The target is a DNA-binding protein from Rhodobacterales, or possibly one domain of it. Its binding site is mostly helical, with a few loop residues, and mixes aromatic, aliphatic and charged side chains. The binder is a 122-residue nanobody.

Target sequence: MTAAATNLYLSVDQVALRYNVSKDSIWRWKRKGDFPAPVKLGGTTTRWRLADIEQWEVELACGFVASLSFEPDALMGR

Starting nanobody: QVQLQESGGGLVQAGGSLRLSCAASGTDSRIDIMGWYRQAPGKERELVAGINILGITNYADSVKGRFTISRDNAKNTVYLQMNSLKPEDTAVYYCAVRLYHGSGYGRSADYWGQGTQVTVSS

Predicted complex (target, then binder):
């Protein structure tokens, strides 16, 4: 896959492919507020700004390093 | 309620390999972090490896170069390939997952599997 051409906006299909999940998963993530909000182009066409996707990925990467301690259940005394 | 099913443990000779699997079910929430912990008798549970939804990994120093964590986002399943096993790797291995609840970083729900025994004989 080449990175020579970059879409500034991604369709739900492109976002789903990016994370190897179904389109239904992307709609669920958006609905639950766990994913960047899309925009409407021309009032009807739903797209995600690539910049917002990339910023969200940066935040996940930073949060991952800080959150590698999983909360144990009762066995670990938390 | 998230349910985690570990598999792939067992008895293996030193220098051998095992592949652990953990499938998560019972939720339609995104599973942001999946990982493996282990606990040997009389010792504290310790992180072995973790992986996020982007595929970014982190490993305990004692397993780097020998263990590989991966995940299949479509199946909500995490794997641990364990090569060059040593008797020191003997432990119960636990799958763990972290869900996001709401936007941004912060509070999440963590769930643990029941564990699978890995025994490495010398």
């Amino acid at each position: 896959m080449t990175a020579a051409a970059t879409n500034l906006y991604l369709s739900v299909d492109q976002v789903a492919l990016r994370y190897n999940v179904s389109k239904d998963s992307i709609w669920r993530w958006k609905r639950k507020g766990d994913f960047p909000a899309p925009v409407k182009l021309g009032g009807t066409t739903t797209r995600w700004r690539l910049a917002d996707i990339e910023q969200w990925e940066v935040e996940l990467a930073c949060g991952f390093v800080a959150s590698l301690s999983f909360e144990p259940d009762a066995l670990m005394g938390r | 309620q998230v349910q985690l099913q570990e598999s792939g443990g067992g008895l293996v000779q030193a220098g051998g390999s095992l592949r652990l699997s953990c499938a998560a079910s019972g939720t339609d929430s995104r599973i942001d972090i999946m990982g493996w912990y282990r606990q040997a008798p009389g010792k504290e549970r310790e992180l072995v490896a973790g992986i996020n939804i982007l595929g970014i990994t982190n490993y305990a120093d004692s397993v780097k170069g020998r263990f590989t964590i991966s995940r299949d986002n479509a199946k909500n399943t995490v794997y641990l390939q364990m090569n060059s096993l040593k008797p020191e790797d003997t432990a119960v291995y636990y799958c763990a997952v972290r869900l996001y609840h709401g936007s941004g970083y912060g509070r999440s729900a963590d769930y643990w599997g029941q564990g699978t025994q890995v025994t490495v004989s010398s």

All structures and binding effects here are computed, and none has been tested experimentally. Numbering runs sequentially along each chain, without an antibody scheme. Each mutant is built from and compared with the reference, the best design so far.

## Mutant 1: positions 32 and 110

The substitutions are D to Y at position 32, which grazes target L60, and D to K at position 110, which contacts target F70 and E71. Does binding get better or worse?

Prediction: Much worse, most likely. No reliable pose emerges. Lysine might seem a good partner for E71, but its effect cannot be separated from the tyrosine's.

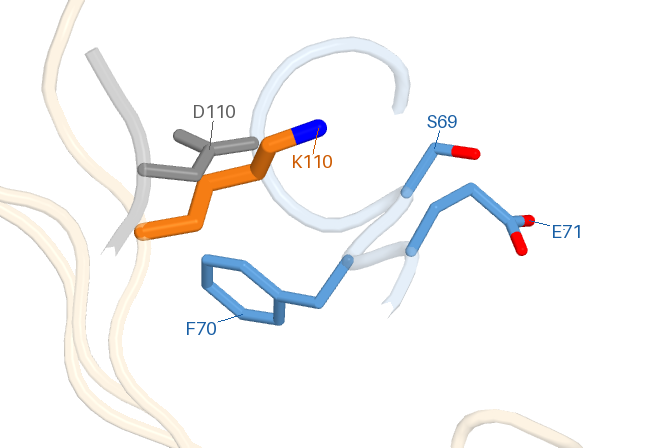
D to K at position 110 near target S69, F70 and E71, with the old side chain gray, the new orange and the target blue. Throughout, dashed lines are the polar contacts of just the one model drawn; some don't hold up in repeat predictions, and the text doesn't count them.

## Mutant 2: positions 52 and 58

In CDR2, binder N52 rests on target F64, and N58 on F64 and L68. Is it true that N to F at position 52 with N to L at position 58 would impair recognition?

Prediction: True, severely. The model cannot place this mutant with confidence, so a hydrophobic patch does not seem to welcome just any hydrophobic partner.

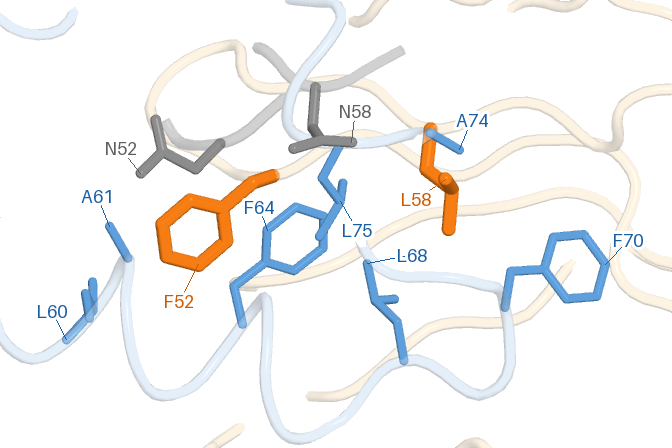
Substitutions to F52 and L58 near target F64 and L68.

## Mutant 3: positions 102 and 108

In CDR3, binder G102 brushes target D34 and S108 brushes E71. True or false: G to D at position 102 plus S to D at position 108 binds less tightly than the reference?

Prediction: True. Neither aspartate keeps a steady contact, and binder R30 leaves target W56. Repulsion from the target's acids may contribute.

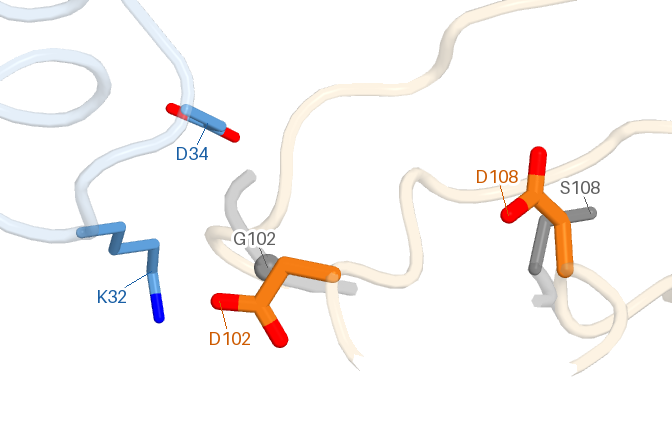
Substitutions to D102 and D108, with target K32 and D34.

## Mutant 4: position 52

Would you expect N to V at position 52, on its own, to loosen the hold? The asparagine lies against target F64.

Prediction: Yes, greatly, and the pose becomes uncertain. Valine is similar in size, so asparagine's polarity or shape may matter, perhaps in supporting CDR2.

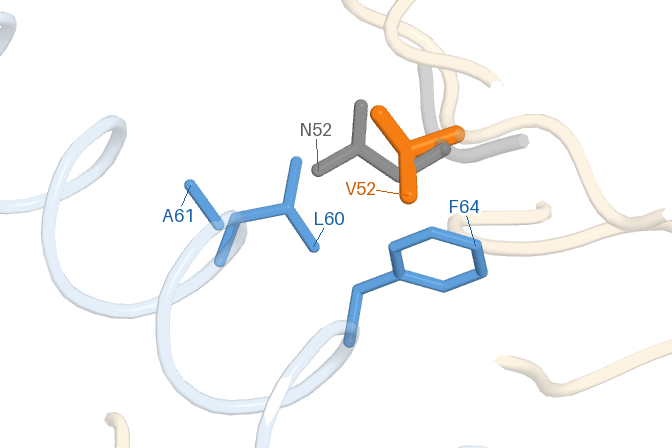
N to V at position 52 near target L60, A61 and F64.

## Mutant 5: positions 33 and 58

Binder I33 touches target F64 and F70, while N58 touches F64 and L68. Does I to L at position 33 with N to I at position 58 make a better binder?

Prediction: No, a worse one, with no dependable pose. Both substitutions alter branching beside F64, and either could spoil the fit.

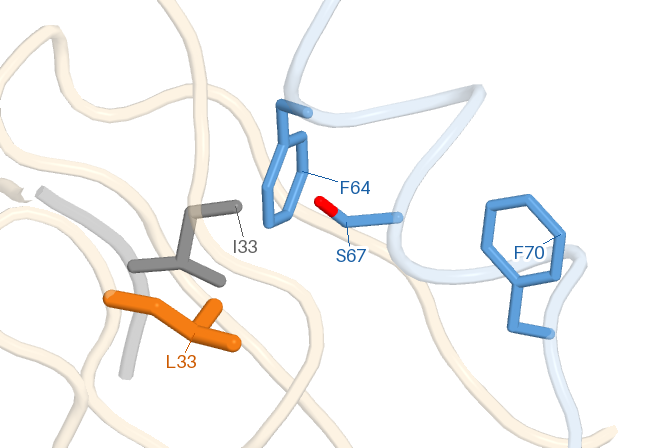
I to L at position 33 near target F64, S67 and F70.

## Mutant 6: positions 30 and 97

Binder R30 lies on target W29 and W56 and hydrogen-bonds to the D34 backbone; V97 hardly reaches F70. Is R to K at position 30 with V to I at position 97 a downgrade?

Prediction: Yes, a large one. Both look conservative, yet no convincing pose remains. Keeping the positive charge does not appear to be enough.

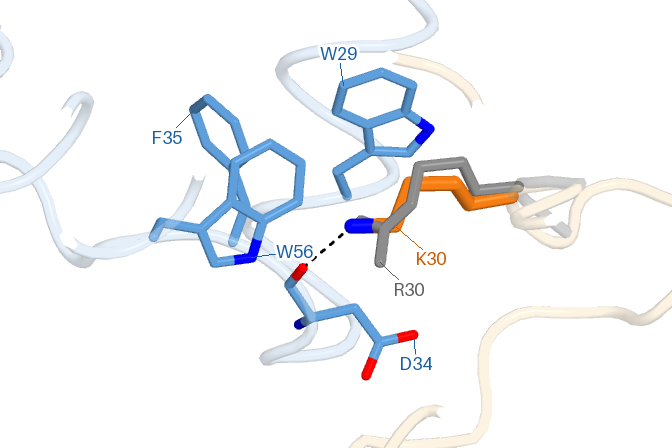
R to K at position 30 near target W29, D34 and W56.

## Mutant 7: position 28

Binder D28 forms a salt bridge with target K32, leans on R28 and makes a backbone hydrogen bond to it. How does binding respond to D to L at position 28?

Prediction: It most likely worsens. Of those contacts, only the hydrogen bond survives. New ones elsewhere, with target N20, S67 and F70, apparently cannot make up for losing an acid beside two basic residues.

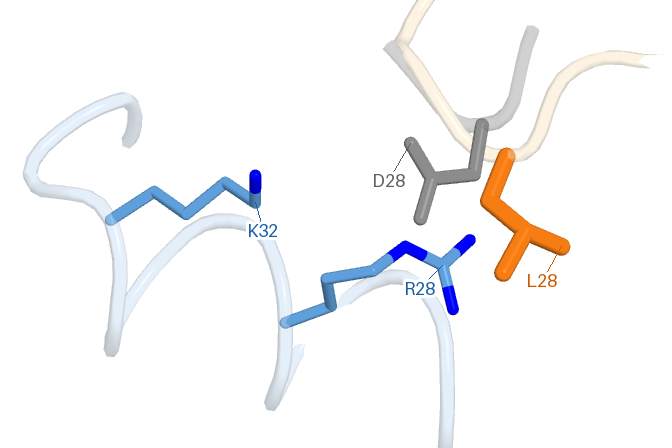
D to L at position 28 near target R28 and K32.

## Mutant 8: positions 50 and 102

Binder G50 just reaches target F64, and G102 just reaches D34. Is it true that G to W at position 50 with G to R at position 102 would impair recognition?

Prediction: True, and the pose is unresolved. Large side chains replacing glycines may crowd the interface or strain the backbone.

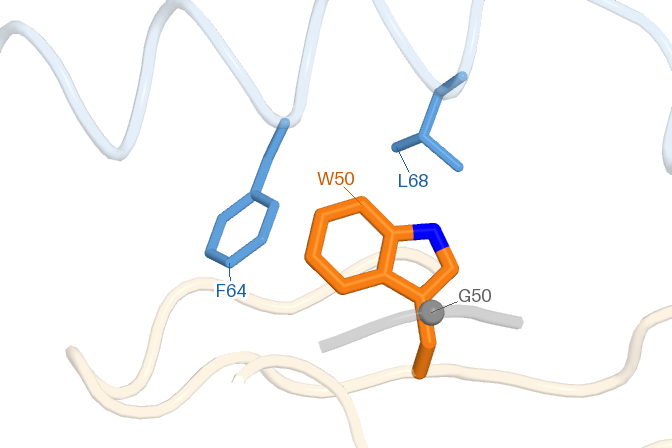
G to W at position 50 near target F64 and L68.

## Mutant 9: position 30

True or false: R to G at position 30, removing the side chain that meets target W29, W56 and D34, weakens binding?

Prediction: True. The mutant finds no trustworthy pose, which suggests the two tryptophans need something to pack against.

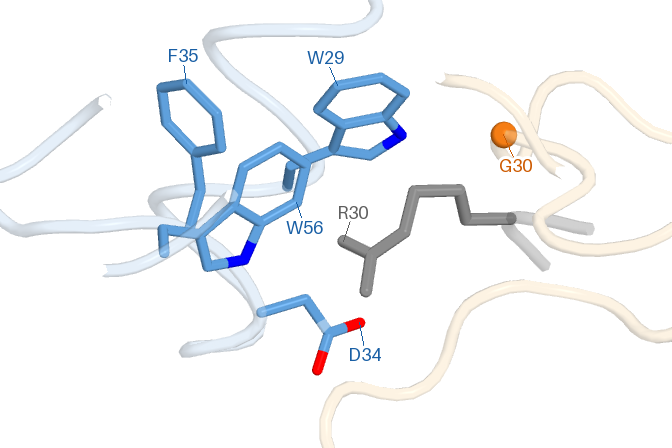
R to G at position 30 near target W29, D34 and W56.

## Mutant 10: positions 56 and 58

Binder I56 sits on target A61 and F64, and N58 on F64 and L68. Would I to L at position 56 with N to E at position 58 loosen the hold?

Prediction: No, it tightens, and this becomes the reference. Both residues keep the same partners, so the contacts do not explain the gain. A subtly better fit at either position is possible.

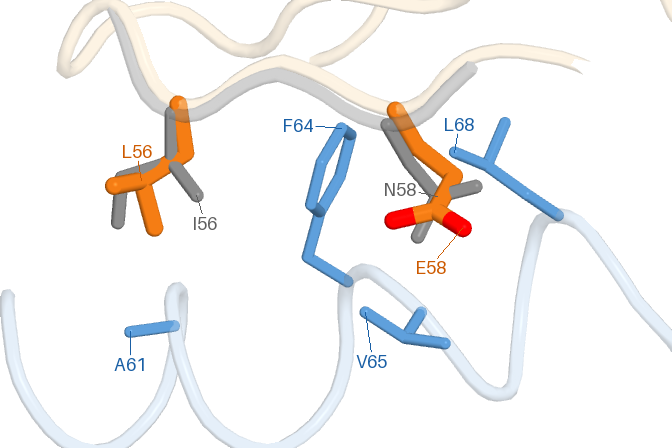
Substitutions to L56 and E58 near target A61, F64 and L68.

## Mutant 11: positions 32 and 56

Binder D32 skims target L60, and L56 covers A61 and F64. Is D to F at position 32 with L to K at position 56 the better binder?

Prediction: No, it is far worse and lacks a credible pose. Lysine may suit this nonpolar patch poorly, though both mutants with an aromatic at position 32 also fare badly.

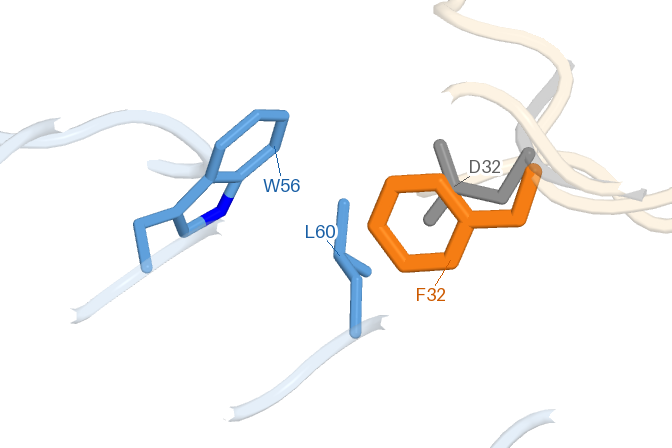
D to F at position 32, laid onto the earlier pose, near target W56 and L60.

## Mutant 12: position 58

Binder E58 lies across target F64 and L68. Should E to D at position 58 count as a downgrade?

Prediction: Yes. Aspartate touches the same residues, but the pose shifts and binder R45 loses target M76. The charge is unchanged, so glutamate's extra reach probably matters.

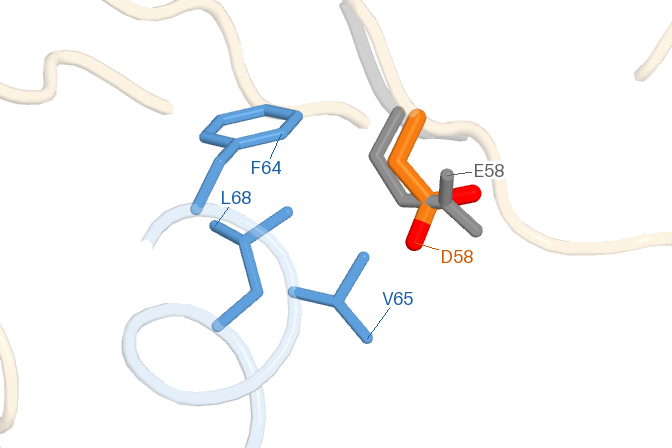
E to D at position 58 near target F64, V65 and L68.

## Mutant 13: position 98

In the reference, binder R98 only grazes target S67 and E71. Does R to D at position 98 help or hurt binding?

Prediction: Most likely neither, so the reference stays. The pose shifts, aspartate brushes S67, and binder R45 leaves target M76. Such marginal contact may explain why reversing the charge is tolerated.

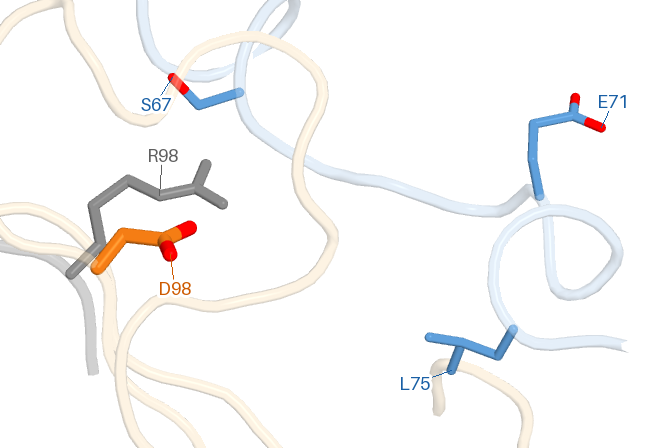
R to D at position 98 near target S67, E71 and L75.

## Mutant 14: position 30

Binder R30 now packs against target W29, W56 and D34, with both a hydrogen bond and a salt bridge to D34. Is it true that R to L at position 30 would impair recognition?

Prediction: Not true; recognition improves, giving a new reference. Leucine keeps all three partners and a backbone hydrogen bond to D34. The pose shifts, bringing binder Y100 onto target W56 and L60, with a hydrogen bond to W56. Binder D28 and S29 lose polar bonds to target R28 and K32, but nonpolar packing around the tryptophans seems to outweigh that.

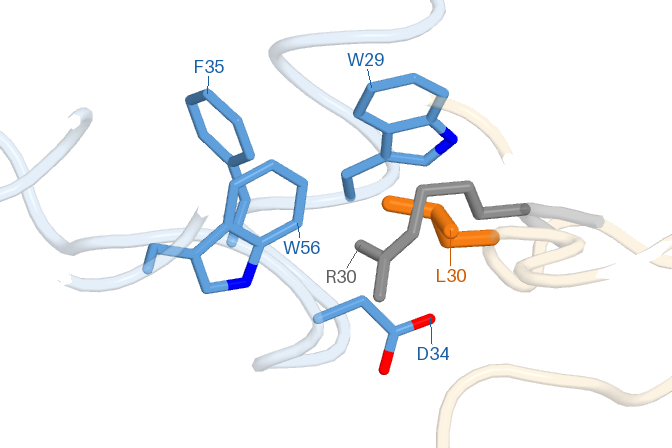
R to L at position 30 near target W29, D34 and W56.

## Mutant 15: position 105

Binder Y105 rests on target C62 and G63. True or false: Y to K at position 105 weakens binding?

Prediction: False; binding is roughly equal, and the reference stays. Lysine makes no lasting contact, but new hydrogen bonds, from binder S29 to target K32 and binder G102 to target D34, may compensate.

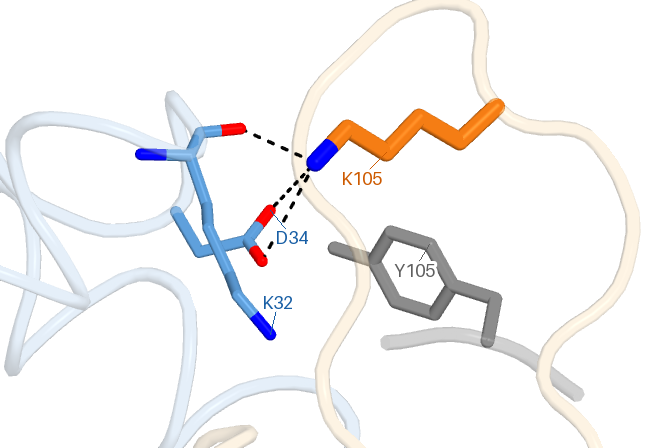
Y to K at position 105, with the old binder laid onto the new pose and target K32 and D34 drawn.

## Mutant 16: positions 108 and 109

Neither binder S108 nor A109 touches the target consistently. Would S to E at position 108 with A to P at position 109 loosen the hold?

Prediction: No, it tightens, and both carry forward. The new residues make no steady contact either, leaving the gain unexplained. Proline might stiffen CDR3, but neither substitution is tested alone.

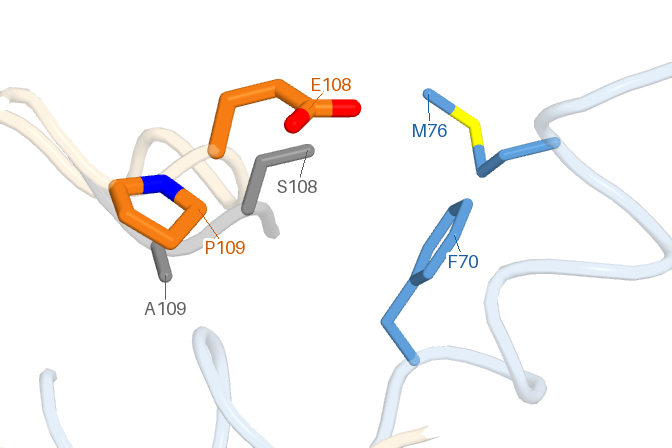
Substitutions to E108 and P109, with target F70 and M76.

## Mutant 17: positions 30 and 53

Binder L30 contacts target W29, D34 and W56, and I53 contacts W29. Does L to K at position 30 with I to F at position 53 make a better binder?

Prediction: No, a far worse one. Lysine keeps both tryptophans and hydrogen-bonds to the D34 backbone, while phenylalanine reaches target Y19, V21, W29 and W56. Despite the wider contact, the ring may crowd the site, or lysine's charge may be poorly accommodated.

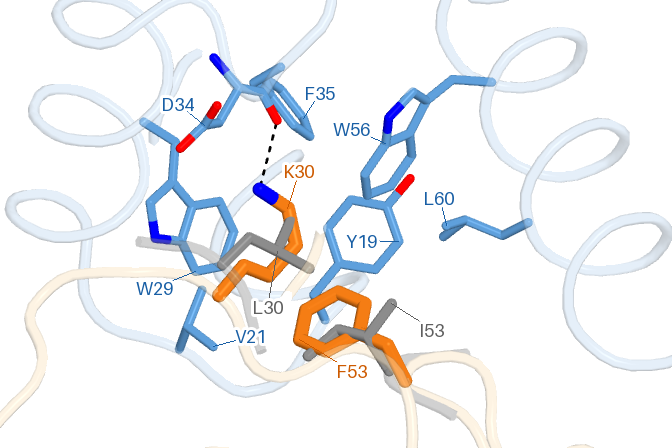
Substitutions to K30 and F53 near target Y19, W29, D34 and W56.

## Mutant 18: positions 53 and 106

Binder I53 touches target W29, and G106 makes a backbone hydrogen bond to S67. Is I to R at position 53 with G to Y at position 106 a downgrade?

Prediction: Yes, a steep one. Arginine stays on W29, and tyrosine lies on target G63 and S67 without the hydrogen bond. Binder L30 loses target D34, and L54 loses Y19, suggesting that added bulk disturbs neighboring contacts.

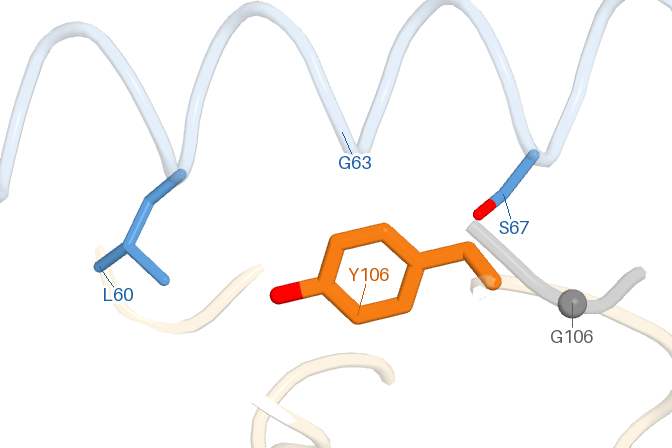
G to Y at position 106 near target L60, G63 and S67.

## What this target wants

The best design is mutant 16, carrying L30, L56, E58, E108 and P109. It is predicted to bind far better than the start, with a confidently modeled interface.

Final nanobody: QVQLQESGGGLVQAGGSLRLSCAASGTDSLIDIMGWYRQAPGKERELVAGINILGLTEYADSVKGRFTISRDNAKNTVYLQMNSLKPEDTAVYYCAVRLYHGSGYGREPDYWGQGTQVTVSS

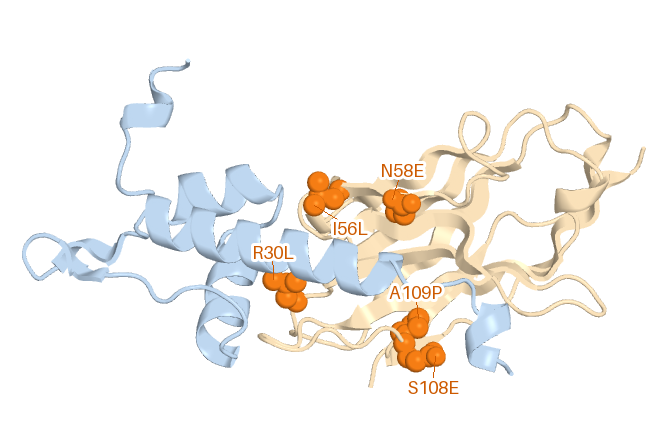
The final complex, with the target pale blue, the binder pale orange and substituted side chains as orange spheres.

The predictions favor moderate-sized nonpolar side chains against the target's aromatics. Binder L30 and I53 meet target W29, with L30 and Y100 covering W56. Binder L54 touches target Y19, E57 and L60, while I33 and L56 flank F64.

They also favor some polar residues: N52 beside target F64, glutamate over aspartate at position 58, and an acid at position 28, which finally pairs with target R28. Hydrogen bonds link binder N73, A74 and G106 to target Y19, N20 and S67, respectively. E108 and P109 are favored as a pair, while positions 98 and 105 tolerate the substitutions tried.

The predictions argue against glycine at position 30, valine at 52 and leucine at 28. With less certainty, since these come from paired substitutions, they also disfavor lysine at 30, aromatics at 32, larger residues at 53 and replacing the glycines at 50, 102 and 106.